# Designing a minibinder against a Streptomyces helicase

The target was a DEAD/DEAH box helicase family protein from Streptomyces, possibly just one domain of it. The site was a largely hydrophobic surface where a β-strand runs between helices. All structures and binding effects described here were computed, not measured.

Target sequence: MTSSGLWRHQAEADDAIFRGDRATGTGKTRLAAVSARRLVPRGRVGVMVPTLELLTQTVETWRAMGHQEPMIAVCSLGADPLLETLGVRCTTNPTQLALWASASGPVTIFATY

Starting minibinder, 63 residues: QDILFIKFPKGKDAKLQIEKSIKFEGFTFIAITEDGEPIEAVEAKVYEKDNNLYIELKLKKKQ

Folding the sequences together gives this model.
Amino acid sequence: MTSSGLWRHQAEADDAIFRGDRATGTGKTRLAAVSARRLVPRGRVGVMVPTLELLTQTVETWRAMGHQEPMIAVCSLGADPLLETLGVRCTTNPTQLALWASASGPVTIFATY
Amino acid sequence: QDILFIKFPKGKDAKLQIEKSIKFEGFTFIAITEDGEPIEAVEAKVYEKDNNLYIELKLKKKQ
């Protein structure tokens, strides 16, 4: 699905998802995630965010835009249960991060700073 | 230029594995500010300080 299809499709799905368990609450956070996606090329990407909340929001937004590449978050397992639901691998172990990031093809690493 | 630090907790053999496996060859890095502004990093380097492993990013200037 392209970005134009995302906007229409997202509106219908968002009512169910965001009403039920949405932790974010601001369009500013979502806009930041969309803007960040347009800045980076497809491929191997590292995204550094100030909080776990923004990390989760960015992942959620990128998945909703149709980006299906493997995503890895530098955080403790279970630190944000939504990340596990979104299929994001979580680790604070640099060796595990390196193994997951060494796979060929596109991959995105998210970390807090 | 603004510099951003990312800290990885060190485990057994973590330094060696990070230096070899996380050269980030072909990686593009960005940082998102607290105001929600994405900024591309122009350099990344990995170093050890105080028993922690850090990634230091030089952020692109807005010119």

The binder's second strand, including T28, I30 and I32, paired with target R44, G46 and M48 through backbone hydrogen bonds. Its first strand lay over target M48 and V74, and its helix met target P94, T95 and A98. Each variant was compared with its parent, the best design up to that point.

## The strands along target R44 to M48

The first variant combined E34K and P38L and was expected to bind about as well as the parent. Binder residue 34 stayed against target P50 despite the charge reversal, and leucine covered target S35, A36 and L39 as proline had. Neither mutation was kept at this stage.

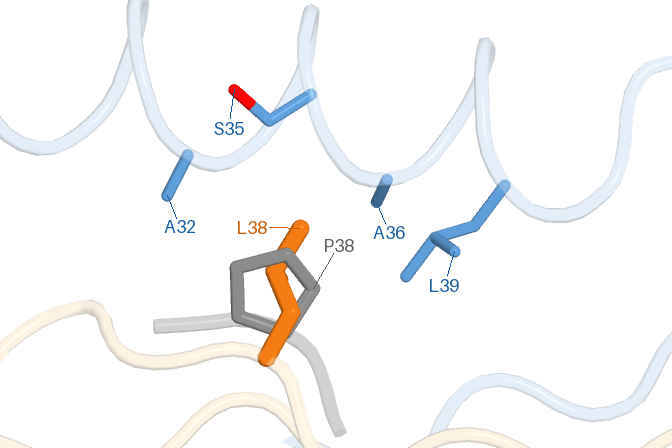
P38L is shown near target A32, S35, A36 and L39, with the old side chain gray, the new one orange and target residues blue. Here and below, any dashes link polar atoms that lie close in one sampled model; the text counts only contacts that most of the models share.

L4A with T28V also left predicted binding essentially unchanged. Alanine lost target M48 but still reached Y113. Valine kept threonine's contact with target P41 and its backbone bonds to R44 and G46, suggesting that the hydroxyl was dispensable.

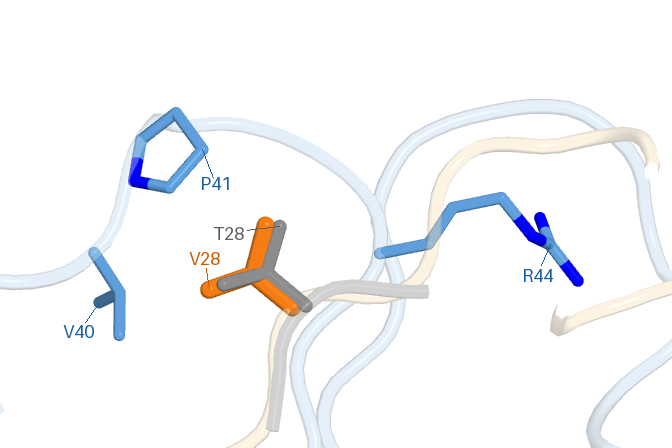
T28V is shown with target V40, P41 and R44.

A variant carrying L4F and P9D was expected to be neither stronger nor weaker. Phenylalanine touched target Y113 but no longer M48. Aspartate added backbone and side-chain hydrogen bonds to target T92, where proline had only packed. Exposed hydrogen bonds often gain little because they replace bonds to water.

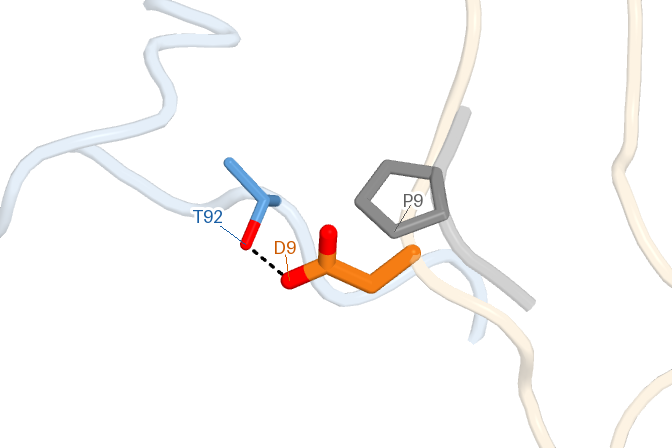
P9D is shown beside target T92.

T33V and E40Y together gave what was expected to be a much weaker binder. The model could not place it reliably on the target. Binder T33 had only grazed target P50, L54 and Y113, and binder E40 had grazed L39, so these contacts did not explain the loss.

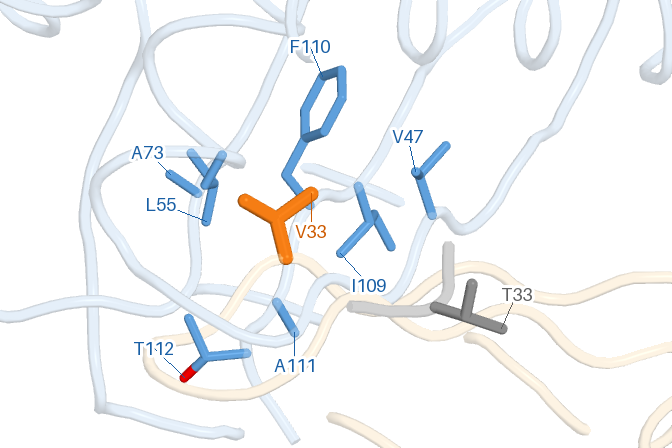
T33V is overlaid on the parent's pose with target V47, L55, A73, I109, F110, A111 and T112.

With L4I, F29N and P38H, the prediction was far weaker binding and no trustworthy pose. In the parent, binder L4 had met target M48 and Y113, F29 had covered G46 and M48, and P38 had faced S35, A36 and L39. Positions 4 and 38 had already accepted other residues, making F29N a plausible cause: asparagine is polar and poorly suited to strands. Histidine may also have fitted badly.

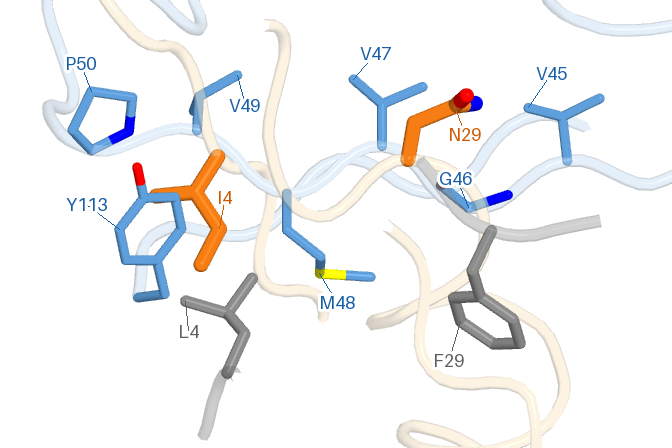
L4I and F29N are overlaid on the parent's pose with target V45 to P50 and Y113.

The T28I and G36A variant was expected to be a weaker binder. Isoleucine kept the backbone pairing but touched target V40 instead of P41, and alanine reached target K28 where glycine had brushed A32. Binder I30 lost target L39 and V47, and binder I32 lost A36. The added bulk may have unsettled the paired strand.

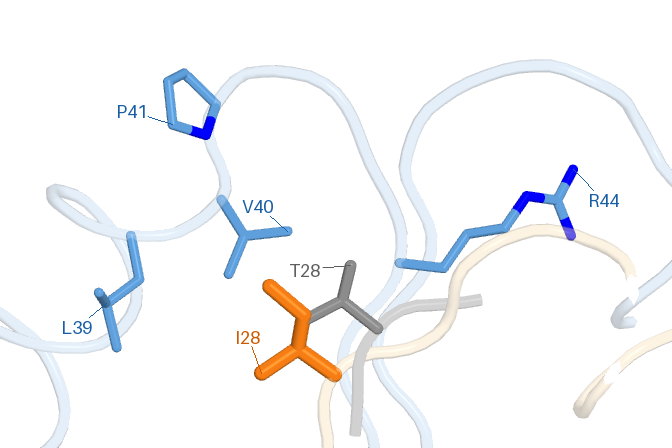
T28I is shown with target L39, V40, P41 and R44.

I6Q with F29Y made no real difference to expected binding. The pose shifted, with glutamine touching target A111 as well as M48. Tyrosine covered target G46 and M48 as phenylalanine had, consistent with a preference for a ring there. The starting design remained the parent.

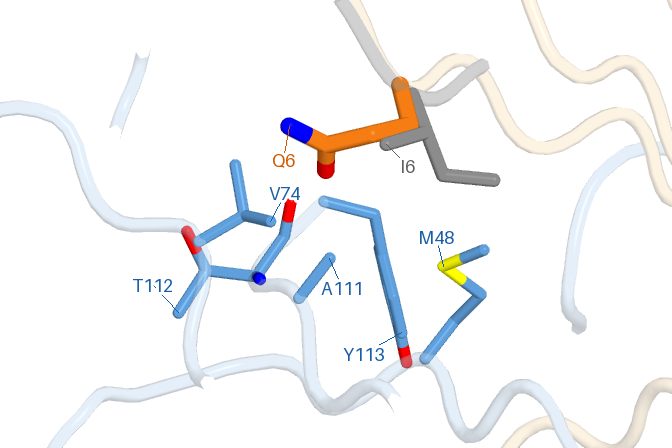
I6Q is shown with target M48, V74, A111, T112 and Y113, with the old binder overlaid on the new pose.

## The helix, loop and paired strand

F27W, combined with E34K and P38L, was expected to make a stronger binder. Tryptophan kept phenylalanine's contacts with target R44, V45, V107 and I109 and extended to A101. On the binder's helix, I18 gained target A98, while S21 hydrogen-bonded to the A98 backbone and touched A101. Binder K34 and L38 kept their positions' old partners. Since that pair alone had been neutral, the gain pointed to tryptophan, whose larger ring probably filled this hydrophobic pocket better. All three mutations entered the new parent.

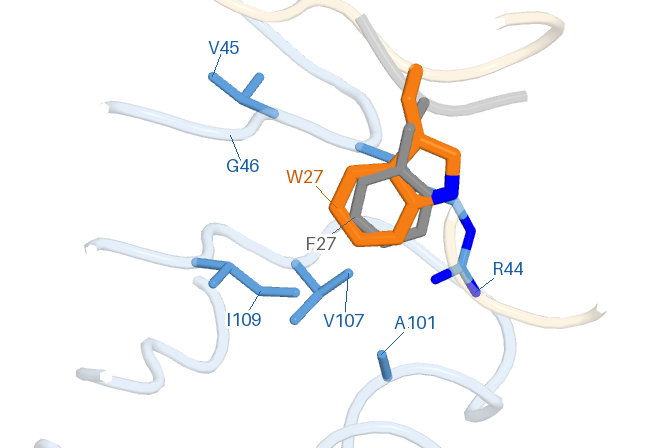
F27W is shown among target R44, V45, G46, A101, V107 and I109.

Adding I18L and T33I produced a variant expected to be far weaker. No reliable pose emerged. In the parent, binder I18 had rested on target P94, L97 and A98, whereas T33 had hardly met the target. Still, this was the second large loss in which T33 became hydrophobic.

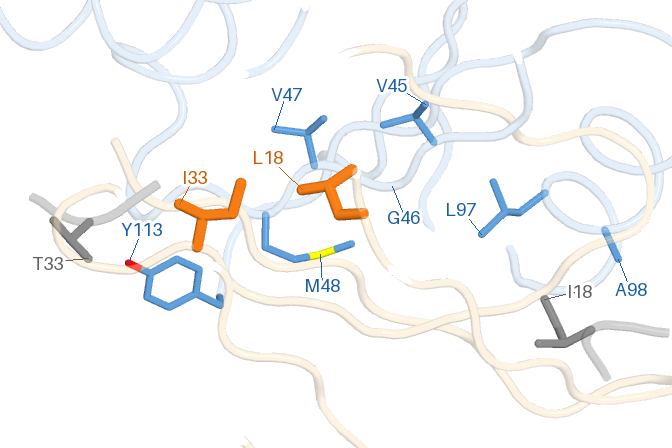
T33I and I18L are overlaid on the parent's pose with target V45 to M48, L97, A98 and Y113.

A weaker binder was expected from F5Y, I18Y and I32M. Binder residue 5 stayed marginal, near target Y113. Tyrosine at 18 lost the hold on target P94, L97 and A98, perhaps because its ring was too large. Methionine at 32 kept the backbone bonds but exchanged target V47 for A32. Either packing change could have mattered.

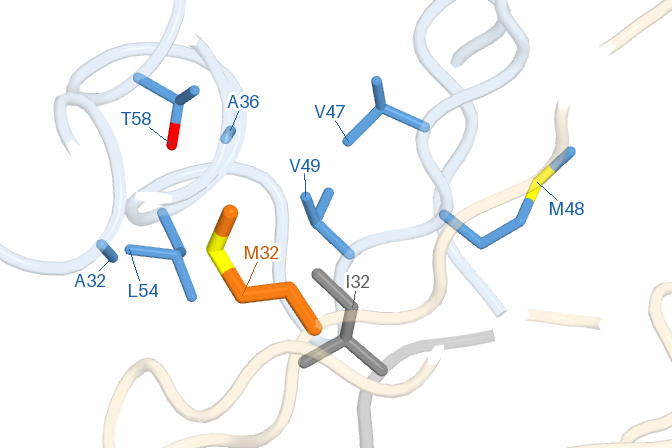
I32M is shown with target A32, A36, V47, M48, V49, L54 and T58.

## The rim of the site

L4V, A31G and K34E together were also expected to weaken binding. Their contacts hardly changed: valine met target M48 and Y113, glycine brushed M48, and glutamate met P50. Because positions 4 and 34 had been tolerant, one possibility was that glycine made the paired strand too flexible.

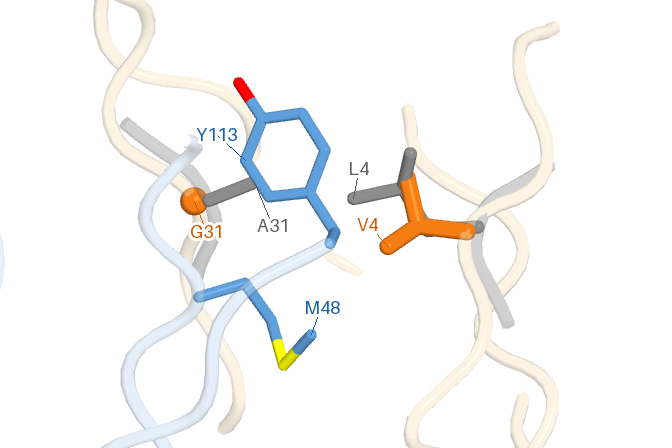
L4V and A31G are shown with target M48 and Y113.

The variant with F5M, D35P and L57D was expected to be a much weaker binder. Its position on the target was uncertain. Binder F5 and D35 had only skimmed target Y113 and K28, but L57 had packed against M48. Aspartate would bring charge to that hydrophobic contact, and proline could have distorted the loop at 35.

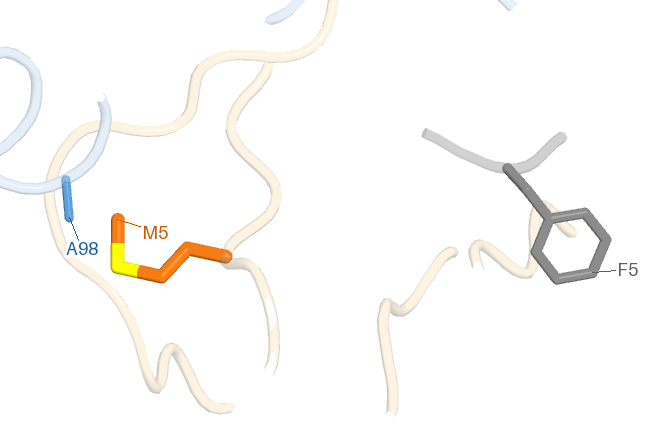
F5M is overlaid on the parent's pose with target A98.

G11T, W27F and N51G gave another binder expected to be weaker than the parent. Threonine pressed more closely on target P94, and binder residue 51 stayed clear of the target. Phenylalanine touched the same residues as tryptophan, but binder S21 lost target S102, and binder I22 lost L97 and A101. This fitted the idea that the larger ring helped seat the helix, though the reversion was not tested alone.

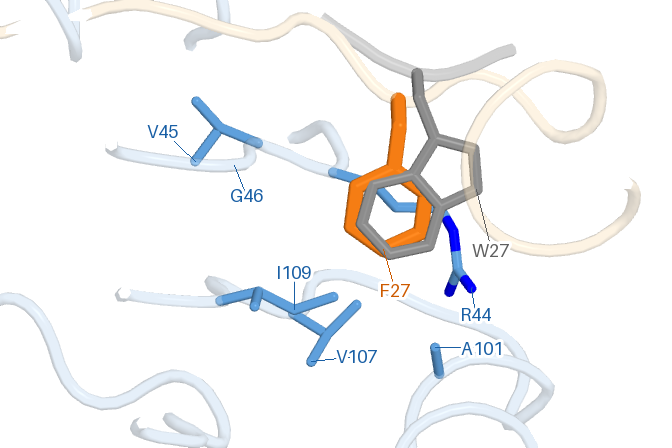
W27F is shown among target R44, V45, G46, A101, V107 and I109.

Expected binding fell sharply with A31E, E40S and L57V. Glutamate, replacing an alanine that grazed target M48, hydrogen-bonded to Y113. Binder residue 40 made no lasting contact, and valine kept leucine's contact with M48. Meanwhile, binder S21 lost target A98 and A101, so the new hydrogen bond came alongside a loosened helix. The parent was retained.

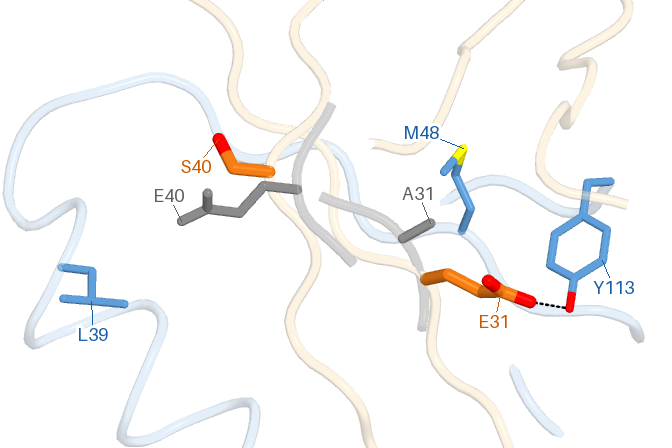
A31E and E40S are shown with target L39, M48 and Y113.

## The helix facing target P94 to A98

I18L paired with L57V was expected to be a stronger binder. Leucine kept target L97 and A98 but lost P94, valine stayed on M48, and binder F8 gained target T92. These small changes did not clearly explain the gain. Both mutations had appeared in much weaker predictions, which now pointed toward their companions there: T33I in one case, and A31E or E40S in the other. This variant became the parent.

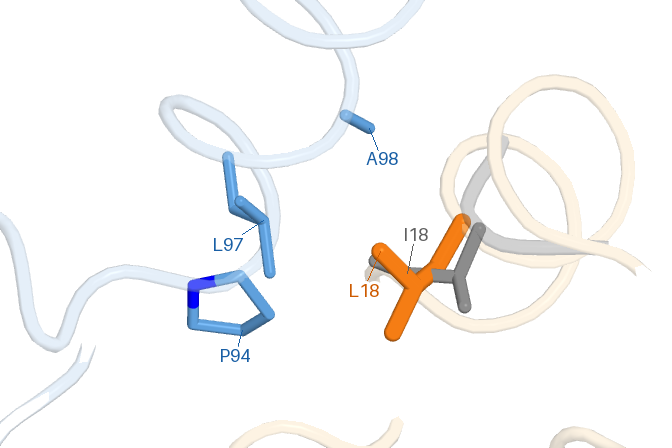
I18L is shown against target P94, L97 and A98.

G11T, K23I and A44I were together expected to strengthen binding further. Threonine lightly touched target T95 as well as P94, while binder residues 23 and 44 made no stable target contact before or after. Binder Q17 gained target T95, L18 reached P94, and F29 regained M48, although S21 lost its hydrogen bond. The isoleucines may have acted through the binder's own fold, but no mutation could be credited individually. All three were kept.

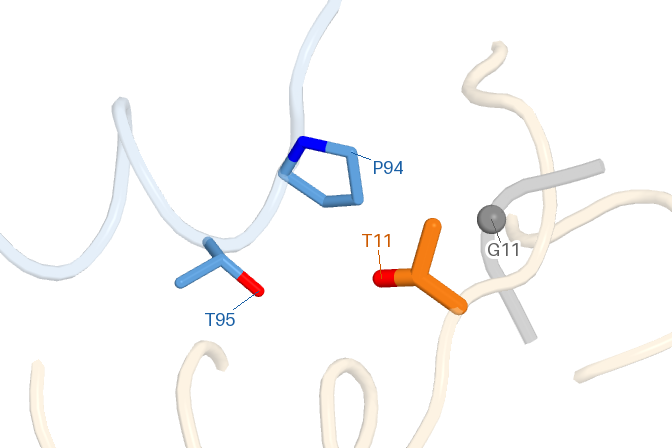
G11T is shown with target P94 and T95, with the old binder overlaid on the new pose.

## The whole interface

That last variant was the best overall. It had a confidently modelled interface and was expected to be a much stronger binder than the starting design.

Final sequence: QDILFIKFPKTKDAKLQLEKSIIFEGWTFIAITKDGELIEAVEIKVYEKDNNLYIEVKLKKKQ

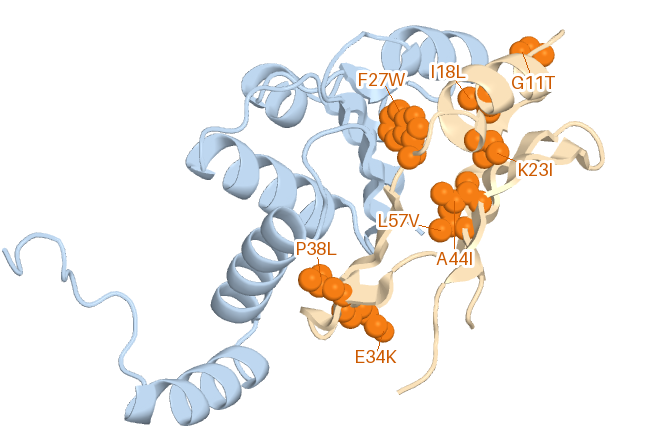
The final complex is shown with the target pale blue, the binder pale orange and side chains that differ from the start as orange spheres.

For this target, the predictions favored a binder strand paired with target R44 to M48. That strand carried a modest β-branched residue at 28, an aromatic ring at 29 and isoleucines at 30 and 32. Just before it, tryptophan at 27 suited the pocket around target V45, A101, V107 and I109. Binder F8 and an aliphatic residue at 18 covered the patch around target P94 and L97, while leucine or valine at 57 met M48. Binder positions 4 and 34 were more forgiving.

The predictions favored keeping binder A31, T33 and E40, despite their slight contacts. They argued against hydrophobic replacements at 33, asparagine at 29, tyrosine at 18 and charge at 57, although each was tested only alongside other mutations. Overall, they favored well-fitted hydrophobic packing around an intact strand pairing over extra hydrogen bonds at the rim.